# Side-chain edits to a minibinder against a 1,4-beta-D-glucanase-like protein

A histidine stands out on one helix of this site, with a glutamate a turn before it and a hydrophobic patch of leucine and methionine just after it. The target is a 1,4-beta-D-glucanase-like protein from Pentapetalae, possibly a single domain of it, and its partner is a 63-residue minibinder. Every structure, gain, loss and unchanged result described here is a computational estimate rather than a measurement.

Target sequence: MGTSEKIVYTFIVIYLMLMIMSRTEKSAAERRFSSEELPQVQIKAFEDTKPVLEALRSHSTSAIGVAGFCYGGKVAVELAKCGLVQAGVLLHPSFVTEDDMKEVNVPLAILGAENDHVSCPPKLVKRFKEILTARKIPNFTKIFPGVAHGWTLRYNLTDTKAVKAAEKAHLDMLHWFIKYVR

Starting binder: MKNKVTVRNEKLPDGIPVAGYTINMKGKENIRVYVKDNEEDKEIGERLAKNILRLLEEEEKKQ

Backbone model:
Amino acid sequence: MGTSEKIVYTFIVIYLMLMIMSRTEKSAAERRFSSEELPQVQIKAFEDTKPVLEALRSHSTSAIGVAGFCYGGKVAVELAKCGLVQAGVLLHPSFVTEDDMKEVNVPLAILGAENDHVSCPPKLVKRFKEILTARKIPNFTKIFPGVAHGWTLRYNLTDTKAVKAAEKAHLDMLHWFIKYVR
Amino acid sequence: MKNKVTVRNEKLPDGIPVAGYTINMKGKENIRVYVKDNEEDKEIGERLAKNILRLLEEEEKKQ
Repeated sequence: MGTSEKIVYTFIVIYLMLMIMSRTEKSAAERRFSSEELPQVQIKAFEDTKPVLEALRSHSTSAIGVAGFCYGGKVAVELAKCGLVQAGVLLHPSFVTEDDMKEVNVPLAILGAENDHVSCPPKLVKRFKEILTARKIPNFTKIFPGVAHGWTLRYNLTDTKAVKAAEKAHLDMLHWFIKYVR
Repeated sequence: MKNKVTVRNEKLPDGIPVAGYTINMKGKENIRVYVKDNEEDKEIGERLAKNILRLLEEEEKKQ
């Protein structure tokens, strides 16, 4: 399958988990998530997503990949623990922890921002890679230079550098799903 | 056959509403992208599906 061959995309289903947290997420960055606020939002989002994935699987009978953006990354990683998806991609995730990486059971890519100093800083991404690799879980991590949390979703369409940076992440996500969602 | 993104309004079993986008490369259905059926997610999903198609076309031209 060299450079002259077409990419074969037999049937790939990608579910985009686009849970973008509000501005109040910054006030929770002190790691003072109330026991009522974060778990309830995460539980609700996970429970709401399960029937969507079950219906998608029944409808298409295809393998499913999940891409989680921001807070959607936490829901995506929870899905990656329980066999509802065949691969995951986390893009500038929020509230994803080292303990999550100890429980992931499918190939996982993590695309982080160099200038993310709160949600998923580069040192945390490197820890995620170490944990997944030690567990022999196929993984890919990348820290994108010159970008901040959210760069893949909210960017000025006239800013050529911002567009290129977002599209590099979209392409890496696509290549991950092509490789593992069969 | 033209490469394109096709909007698909699909009812999943039990009537669960999703918005879907099918990316067709060279006349073949290749990739399906799904989001929740709400206006913000649809806007982002459609933009991502169109970007994916364009990026795939650019990669093919380089090969």

At the start, the binder's helix lies against that histidine, His170, and the target's nearby Leu171 and Leu174. Its third strand pairs with the target strand running from Ile12 to Leu16, and a loop rests on the target between Pro51 and His59. Each step edits the parent sequence, meaning the best design so far, and is compared with it.

## Step 1: leucine 12 to isoleucine

Changing leucine 12 to isoleucine is computed to be neutral. In the binder's loop, Leu12 rests against the target's Ala55 and Leu56, whereas isoleucine, which branches closer to the backbone, finds no lasting partner. That packing seems to contribute little, and the parent sequence stays as it is.

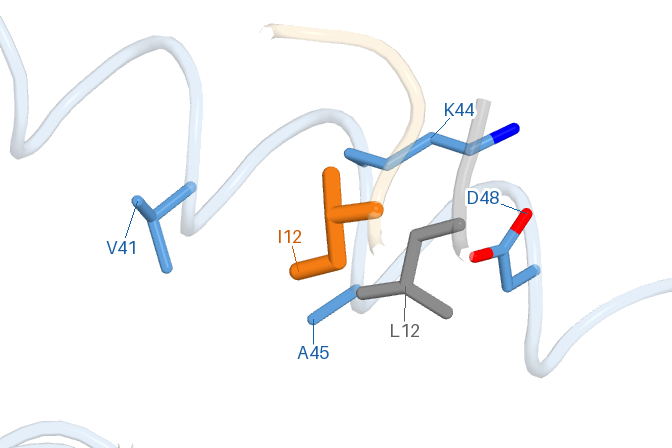
Leucine 12 to isoleucine near the target's Lys44, Ala45 and Asp48, with the old binder laid onto the new pose, the old side chain gray, the new one orange and target residues blue. Only one of the repeated predictions is pictured each time, with dashes for its possible hydrogen bonds; the text counts only contacts that most of the models share.

## Step 2: glutamate 60 to arginine

With glutamate 60 changed to arginine, the design is predicted to bind about as well as before. Neither side chain engages the target steadily from this end of the binder's helix, which may be why reversing the charge matters so little. The pose shifts, trading some packing elsewhere, and the edit is not kept.

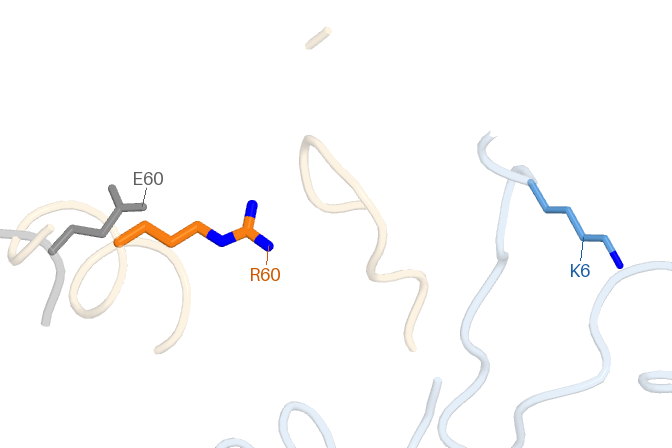
Glutamate 60 to arginine, shown with the target's Lys6.

## Step 3: glutamate 40 to valine

The predicted effect of glutamate 40 to valine is negligible. The binder's helix loses its salt bridge to the target's Arg154, and valine puts nothing in its place. As the pose moves, some strand pairing goes, while the binder's Lys36 forms a salt bridge with the target's Asp48. These changes may offset one another. Glu40 stays.

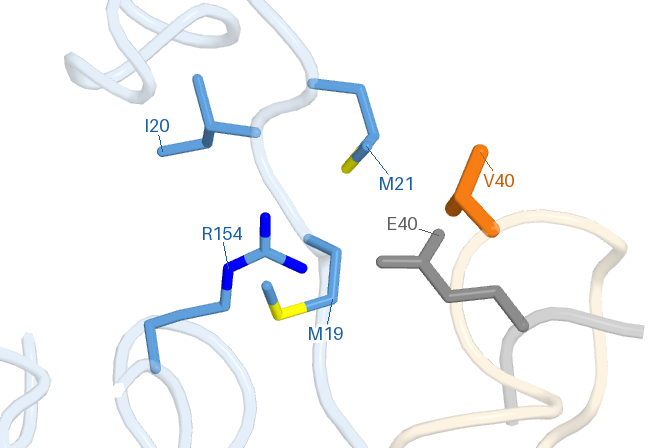
Glutamate 40 to valine, with the target's Ile20 and Arg154.

## Step 4: glutamate 59 to arginine

Editing glutamate 59 to arginine leaves the design level by the score. The binder's Glu59 lies against the target's Leu171 and His175 and hydrogen-bonds to the histidine. In a shifted pose, the longer arginine meets the target's Ile178 instead. The exchange offers no evident advantage and is not carried forward.

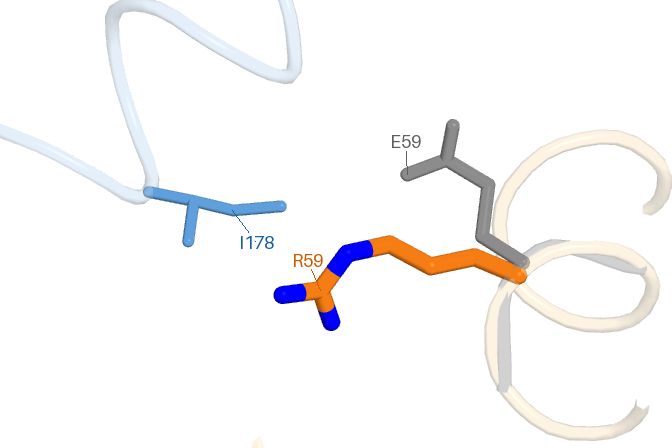
Glutamate 59 to arginine beside the target's Ile178, with the old binder superposed on the new pose.

## Step 5: leucine 56 to phenylalanine

Leucine 56 to phenylalanine makes no appreciable difference to predicted binding. On the binder's helix, leucine touches the target's Leu174, while the larger ring reaches Ile178, a turn farther along the target helix. The binder moves and loses its backbone bonding to the target's Ile12. Extra bulk seems only to relocate the packing, so Leu56 remains.

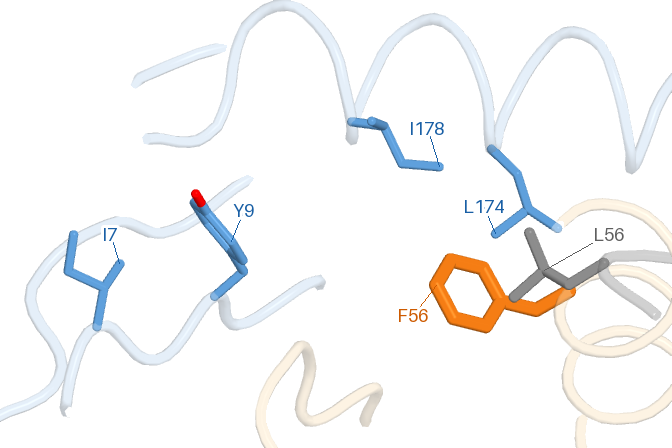
Leucine 56 to phenylalanine among the target's Ile7, Tyr9, Leu174 and Ile178.

## Step 6: asparagine 30 to valine

Changing asparagine 30 to valine is computed to be strongly favorable, and this variant becomes the parent sequence. Both residues, in the binder's third strand, make the same backbone hydrogen bond with the target's Ile12, so the local contact does not explain the gain. A plausible reason is that valine, branched at its beta carbon, suits an extended strand much better than asparagine does.

The pose also shifts. The binder's Leu48 now meets the target's Phe69, and its Leu55 meets the target's Leu174. The binder's loop lets go of Val52 and Ala55 on the target, and its Asp14 ends up near the target's Asp48, another negative charge.

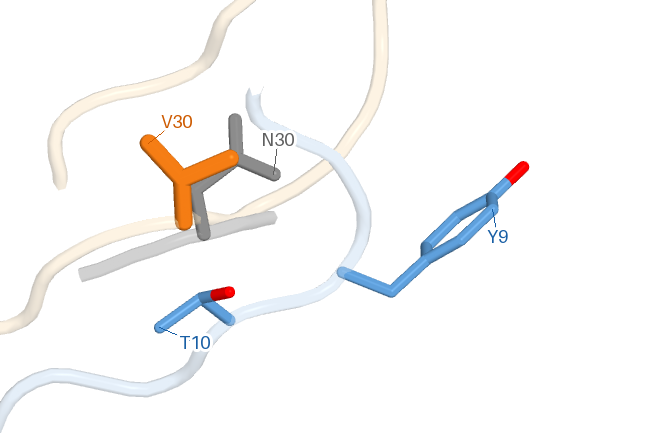
Asparagine 30 to valine near the target's Tyr9 and Thr10, with the old binder overlaid on the new pose.

## Step 7: lysine 28 to arginine

The predicted effect of lysine 28 to arginine is neutral. Lys28, in the binder's third strand, only grazes the target's Tyr9, and arginine has no persistent contact. The charge is conserved and there is little to lose. The parent sequence keeps lysine.

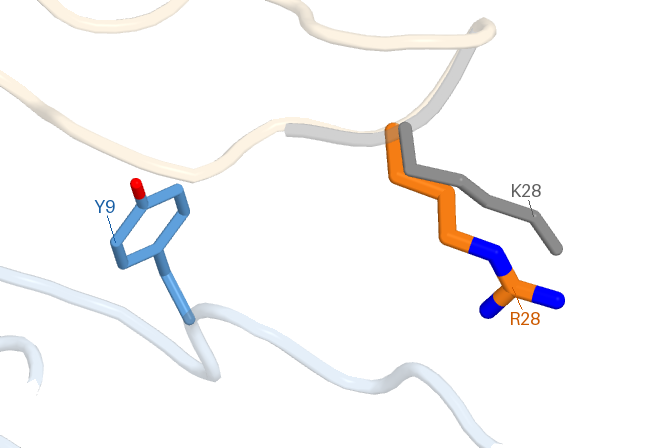
Lysine 28 to arginine, with the target's Tyr9.

## Step 8: isoleucine 31 to tryptophan

With isoleucine 31 changed to tryptophan, the design is predicted to bind worse. The binder's Ile31 nestles against Ile12 and Ile14 on the target strand. Tryptophan instead reaches Met173 and Phe177 on the target helix, and the backbone bond between the binder's Val30 and the target's Ile12 disappears. The indole probably takes up too much room for the strands to pair closely, and the edit is dropped.

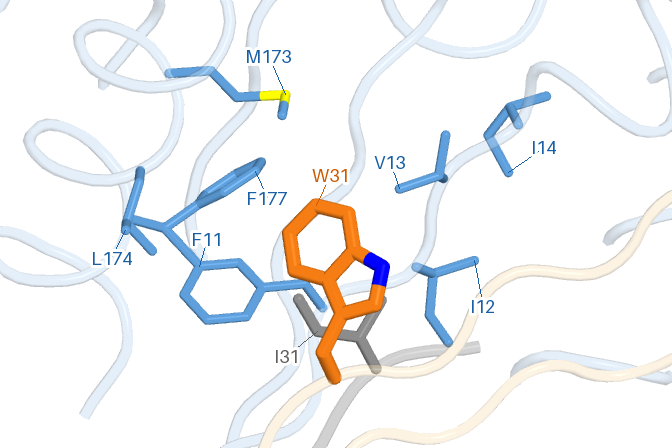
Isoleucine 31 to tryptophan among the target's Ile12, Ile14, Met173 and Phe177.

## Step 9: isoleucine 31 to tyrosine

Isoleucine 31 to tyrosine is far inferior by the score. Tyrosine touches the target's Thr10, Ile12 and Leu174 but gives up Ile14, and the binder's Val30 again loses its backbone bond. Both aromatic rings thus disturb the same pairing. Placing a hydroxyl in hydrophobic surroundings may add to the cost, though the contacts do not establish that. Ile31 is retained.

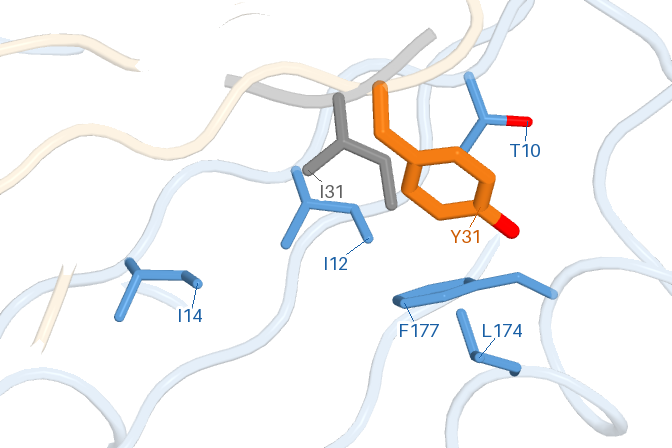
Isoleucine 31 to tyrosine, with the target's Thr10, Ile12, Ile14 and Leu174.

## Step 10: aspartate 14 to serine

Changing aspartate 14 to serine has a positive predicted effect. Aspartate in this binder loop holds a negative charge close to the target's Asp48. Serine hydrogen-bonds to Asp48 through both backbone and side chain, and also rests against the target's Lys44. The likely benefit is that a small, uncharged donor turns a repulsion into an attraction. The parent sequence now carries Ser14 along with Val30.

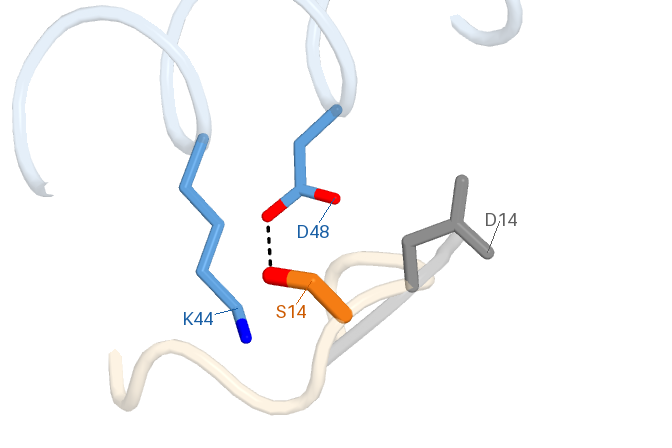
Aspartate 14 to serine beside the target's Lys44 and Asp48, with the old binder laid onto the new pose.

## Step 11: lysine 28 to arginine, alongside Ser14

In this parent sequence, lysine 28 to arginine is again computed to be neutral. Here the binder's lysine has no stable partner, while arginine leans on the target's Val8. That added touch is apparently too peripheral to matter, and the edit is set aside.

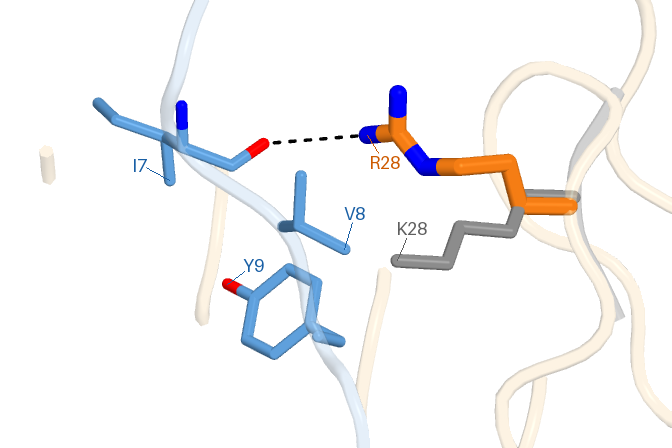
Lysine 28 to arginine near the target's Ile7, Val8 and Tyr9.

## Step 12: methionine 25 to phenylalanine

Methionine 25 to phenylalanine is about equal by the score. From the binder's second strand, either side chain merely brushes the target's Tyr9. The ring seems to bury little more of the target than methionine does, and Met25 stays.

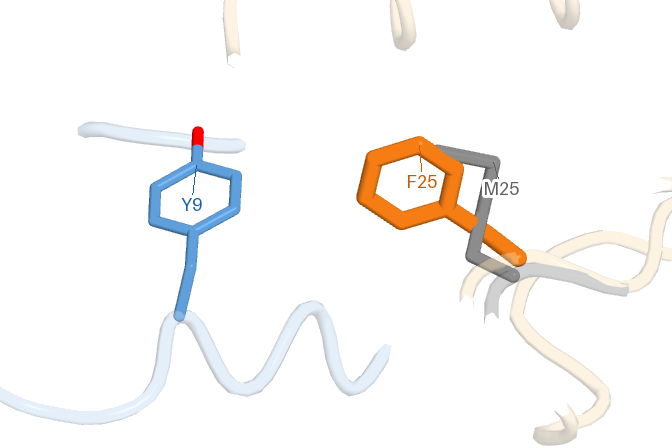
Methionine 25 to phenylalanine, shown with the target's Tyr9.

## Step 13: arginine 32 to leucine

Editing arginine 32 to leucine leaves predicted binding essentially unchanged. Arg32, in the binder's third strand, lies against the target's Leu56. Leucine loses this contact but makes a backbone hydrogen bond with the target's Ile12. Side-chain packing appears to be traded evenly for strand pairing, and arginine is kept.

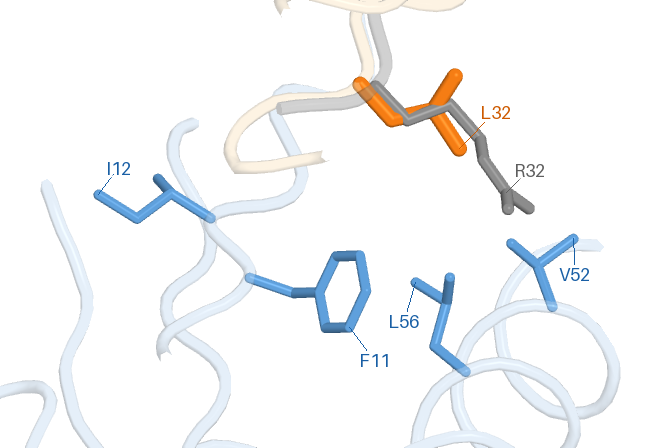
Arginine 32 to leucine, with the target's Phe11, Ile12, Val52 and Leu56.

## Step 14: leucine 55 to histidine

Leucine 55 to histidine is computed to be neither favorable nor unfavorable. On the binder's helix, Leu55 spans the target's His170, Leu171 and Leu174. Histidine loses His170 but holds on to the leucines, which suggests that its flat ring covers enough of the patch despite being more polar. The parent sequence is unchanged.

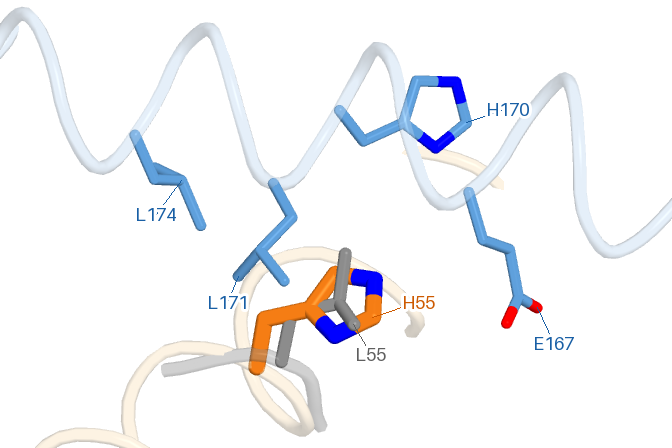
Leucine 55 to histidine, with the target's Glu167, His170, Leu171 and Leu174.

## Step 15: valine 30 to isoleucine

With valine 30 changed to isoleucine, the design is predicted to bind much the same. In the current parent sequence, Val30 only skims the target's Phe11 and Ile12, and isoleucine restores the backbone bond to Ile12. Both residues are beta-branched, so the tie fits the idea that strand preference matters here more than a particular contact. Val30 remains.

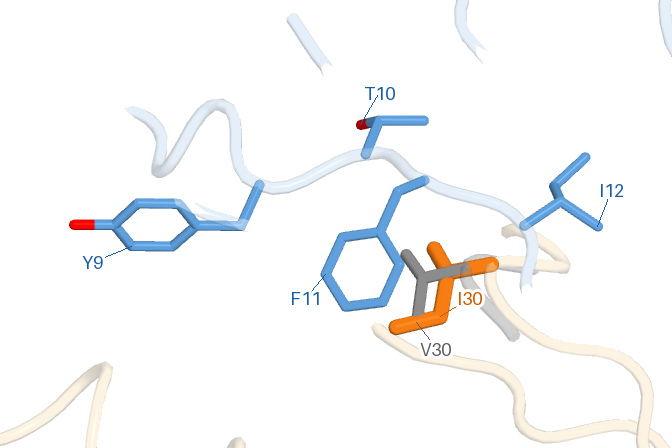
Valine 30 to isoleucine alongside the target's Tyr9 through Ile12.

## Step 16: isoleucine 16 to methionine

The predicted effect of isoleucine 16 to methionine is neutral. Ile16 in the binder's loop sits against the target's Lys44, while the more flexible methionine makes only glancing contact with Lys44 and Asp48. Close packing at this spot seems dispensable, but nothing is gained, and isoleucine stays.

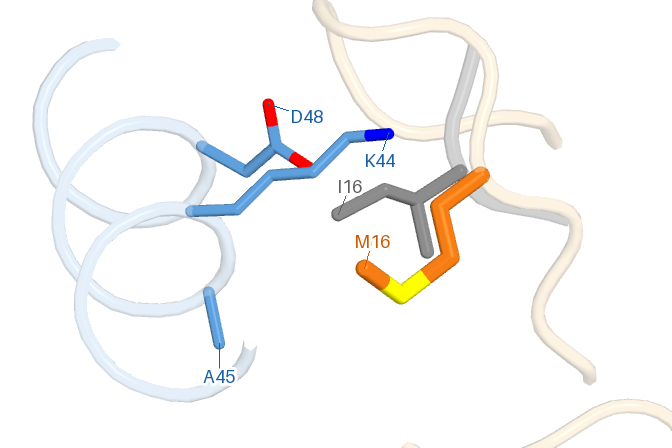
Isoleucine 16 to methionine near the target's Lys44, Ala45 and Asp48.

## Step 17: leucine 56 to valine

Leucine 56 to valine is on a par with the parent sequence by the score. The shorter side chain still reaches the target's Leu174. Taken with the earlier phenylalanine variant, this suggests that the binder's helix accepts hydrophobic residues of several sizes here. The edit is not adopted.

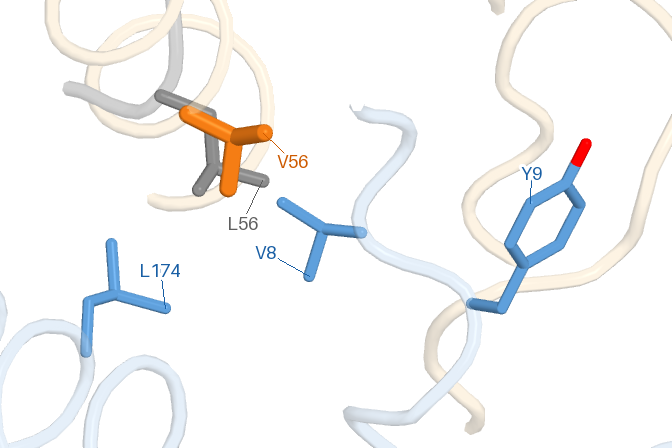
Leucine 56 to valine, with the target's Val8, Tyr9 and Leu174.

## Step 18: valine 35 to tryptophan

Changing valine 35 to tryptophan is computed to be unfavorable. Val35, in the binder's third strand, has no sustained contact with the target, whereas tryptophan reaches the target's Leu18. The contacts therefore do not explain the loss. The bulky ring may fit the binder's own strand or core less well than valine, which is kept.

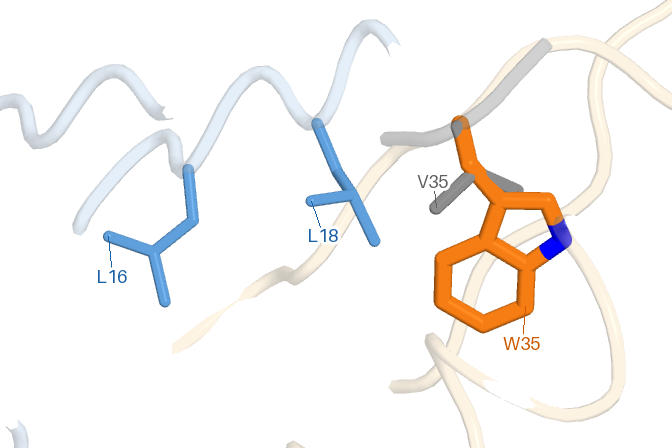
Valine 35 to tryptophan beside the target's Leu16 and Leu18.

## The resulting design: asparagine 30 to valine with aspartate 14 to serine

The best design of the series carries asparagine 30 to valine and aspartate 14 to serine. It is predicted to bind far better than the start, and its interface is modelled with confidence.

Final binder: MKNKVTVRNEKLPSGIPVAGYTINMKGKEVIRVYVKDNEEDKEIGERLAKNILRLLEEEEKKQ

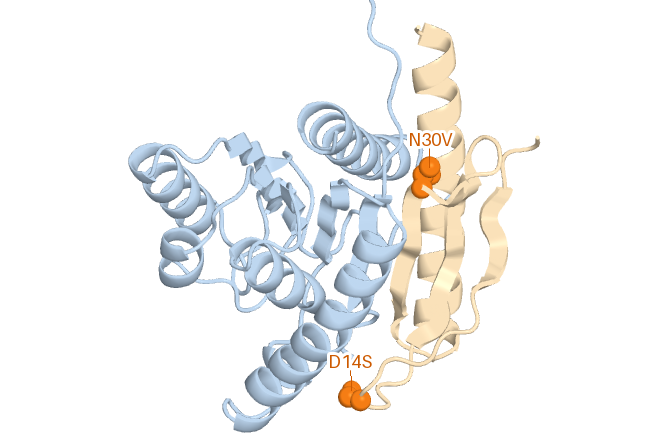
The whole final complex, with the target pale blue, the binder pale orange and the side chains that differ from the start as orange spheres.

## What this target wants from a binder

The predictions favor a helix with a hydrophobic face, in which the binder's Leu48, Ile52, Leu55 and Leu56 cover the target's Phe69, His170, Leu171, Met173 and Leu174. Polar contacts border this patch. The binder's Glu40 and Arg54 form salt bridges with the target's Arg154 and Glu167, respectively, while its Arg47, Asn51 and Glu59 hydrogen-bond to the target's Leu153 backbone, Tyr155 and His175. Binder positions 40, 55, 56, 59 and 60 tolerate the edits tried. The other helix contacts are untested, so their importance rests on the modelled structure alone.

In the binder's third strand, the predictions favor compact, beta-branched side chains: valine or isoleucine at position 30, isoleucine at 31 against the target's Ile14, and valine at 35. In the loop, they favor a small, uncharged hydrogen-bond donor, serine, at position 14 opposite the target's Asp48.

They argue against aspartate at binder position 14, asparagine at 30, and large aromatic residues at 31 or 35, where a ring can reach new target residues and still lower predicted binding.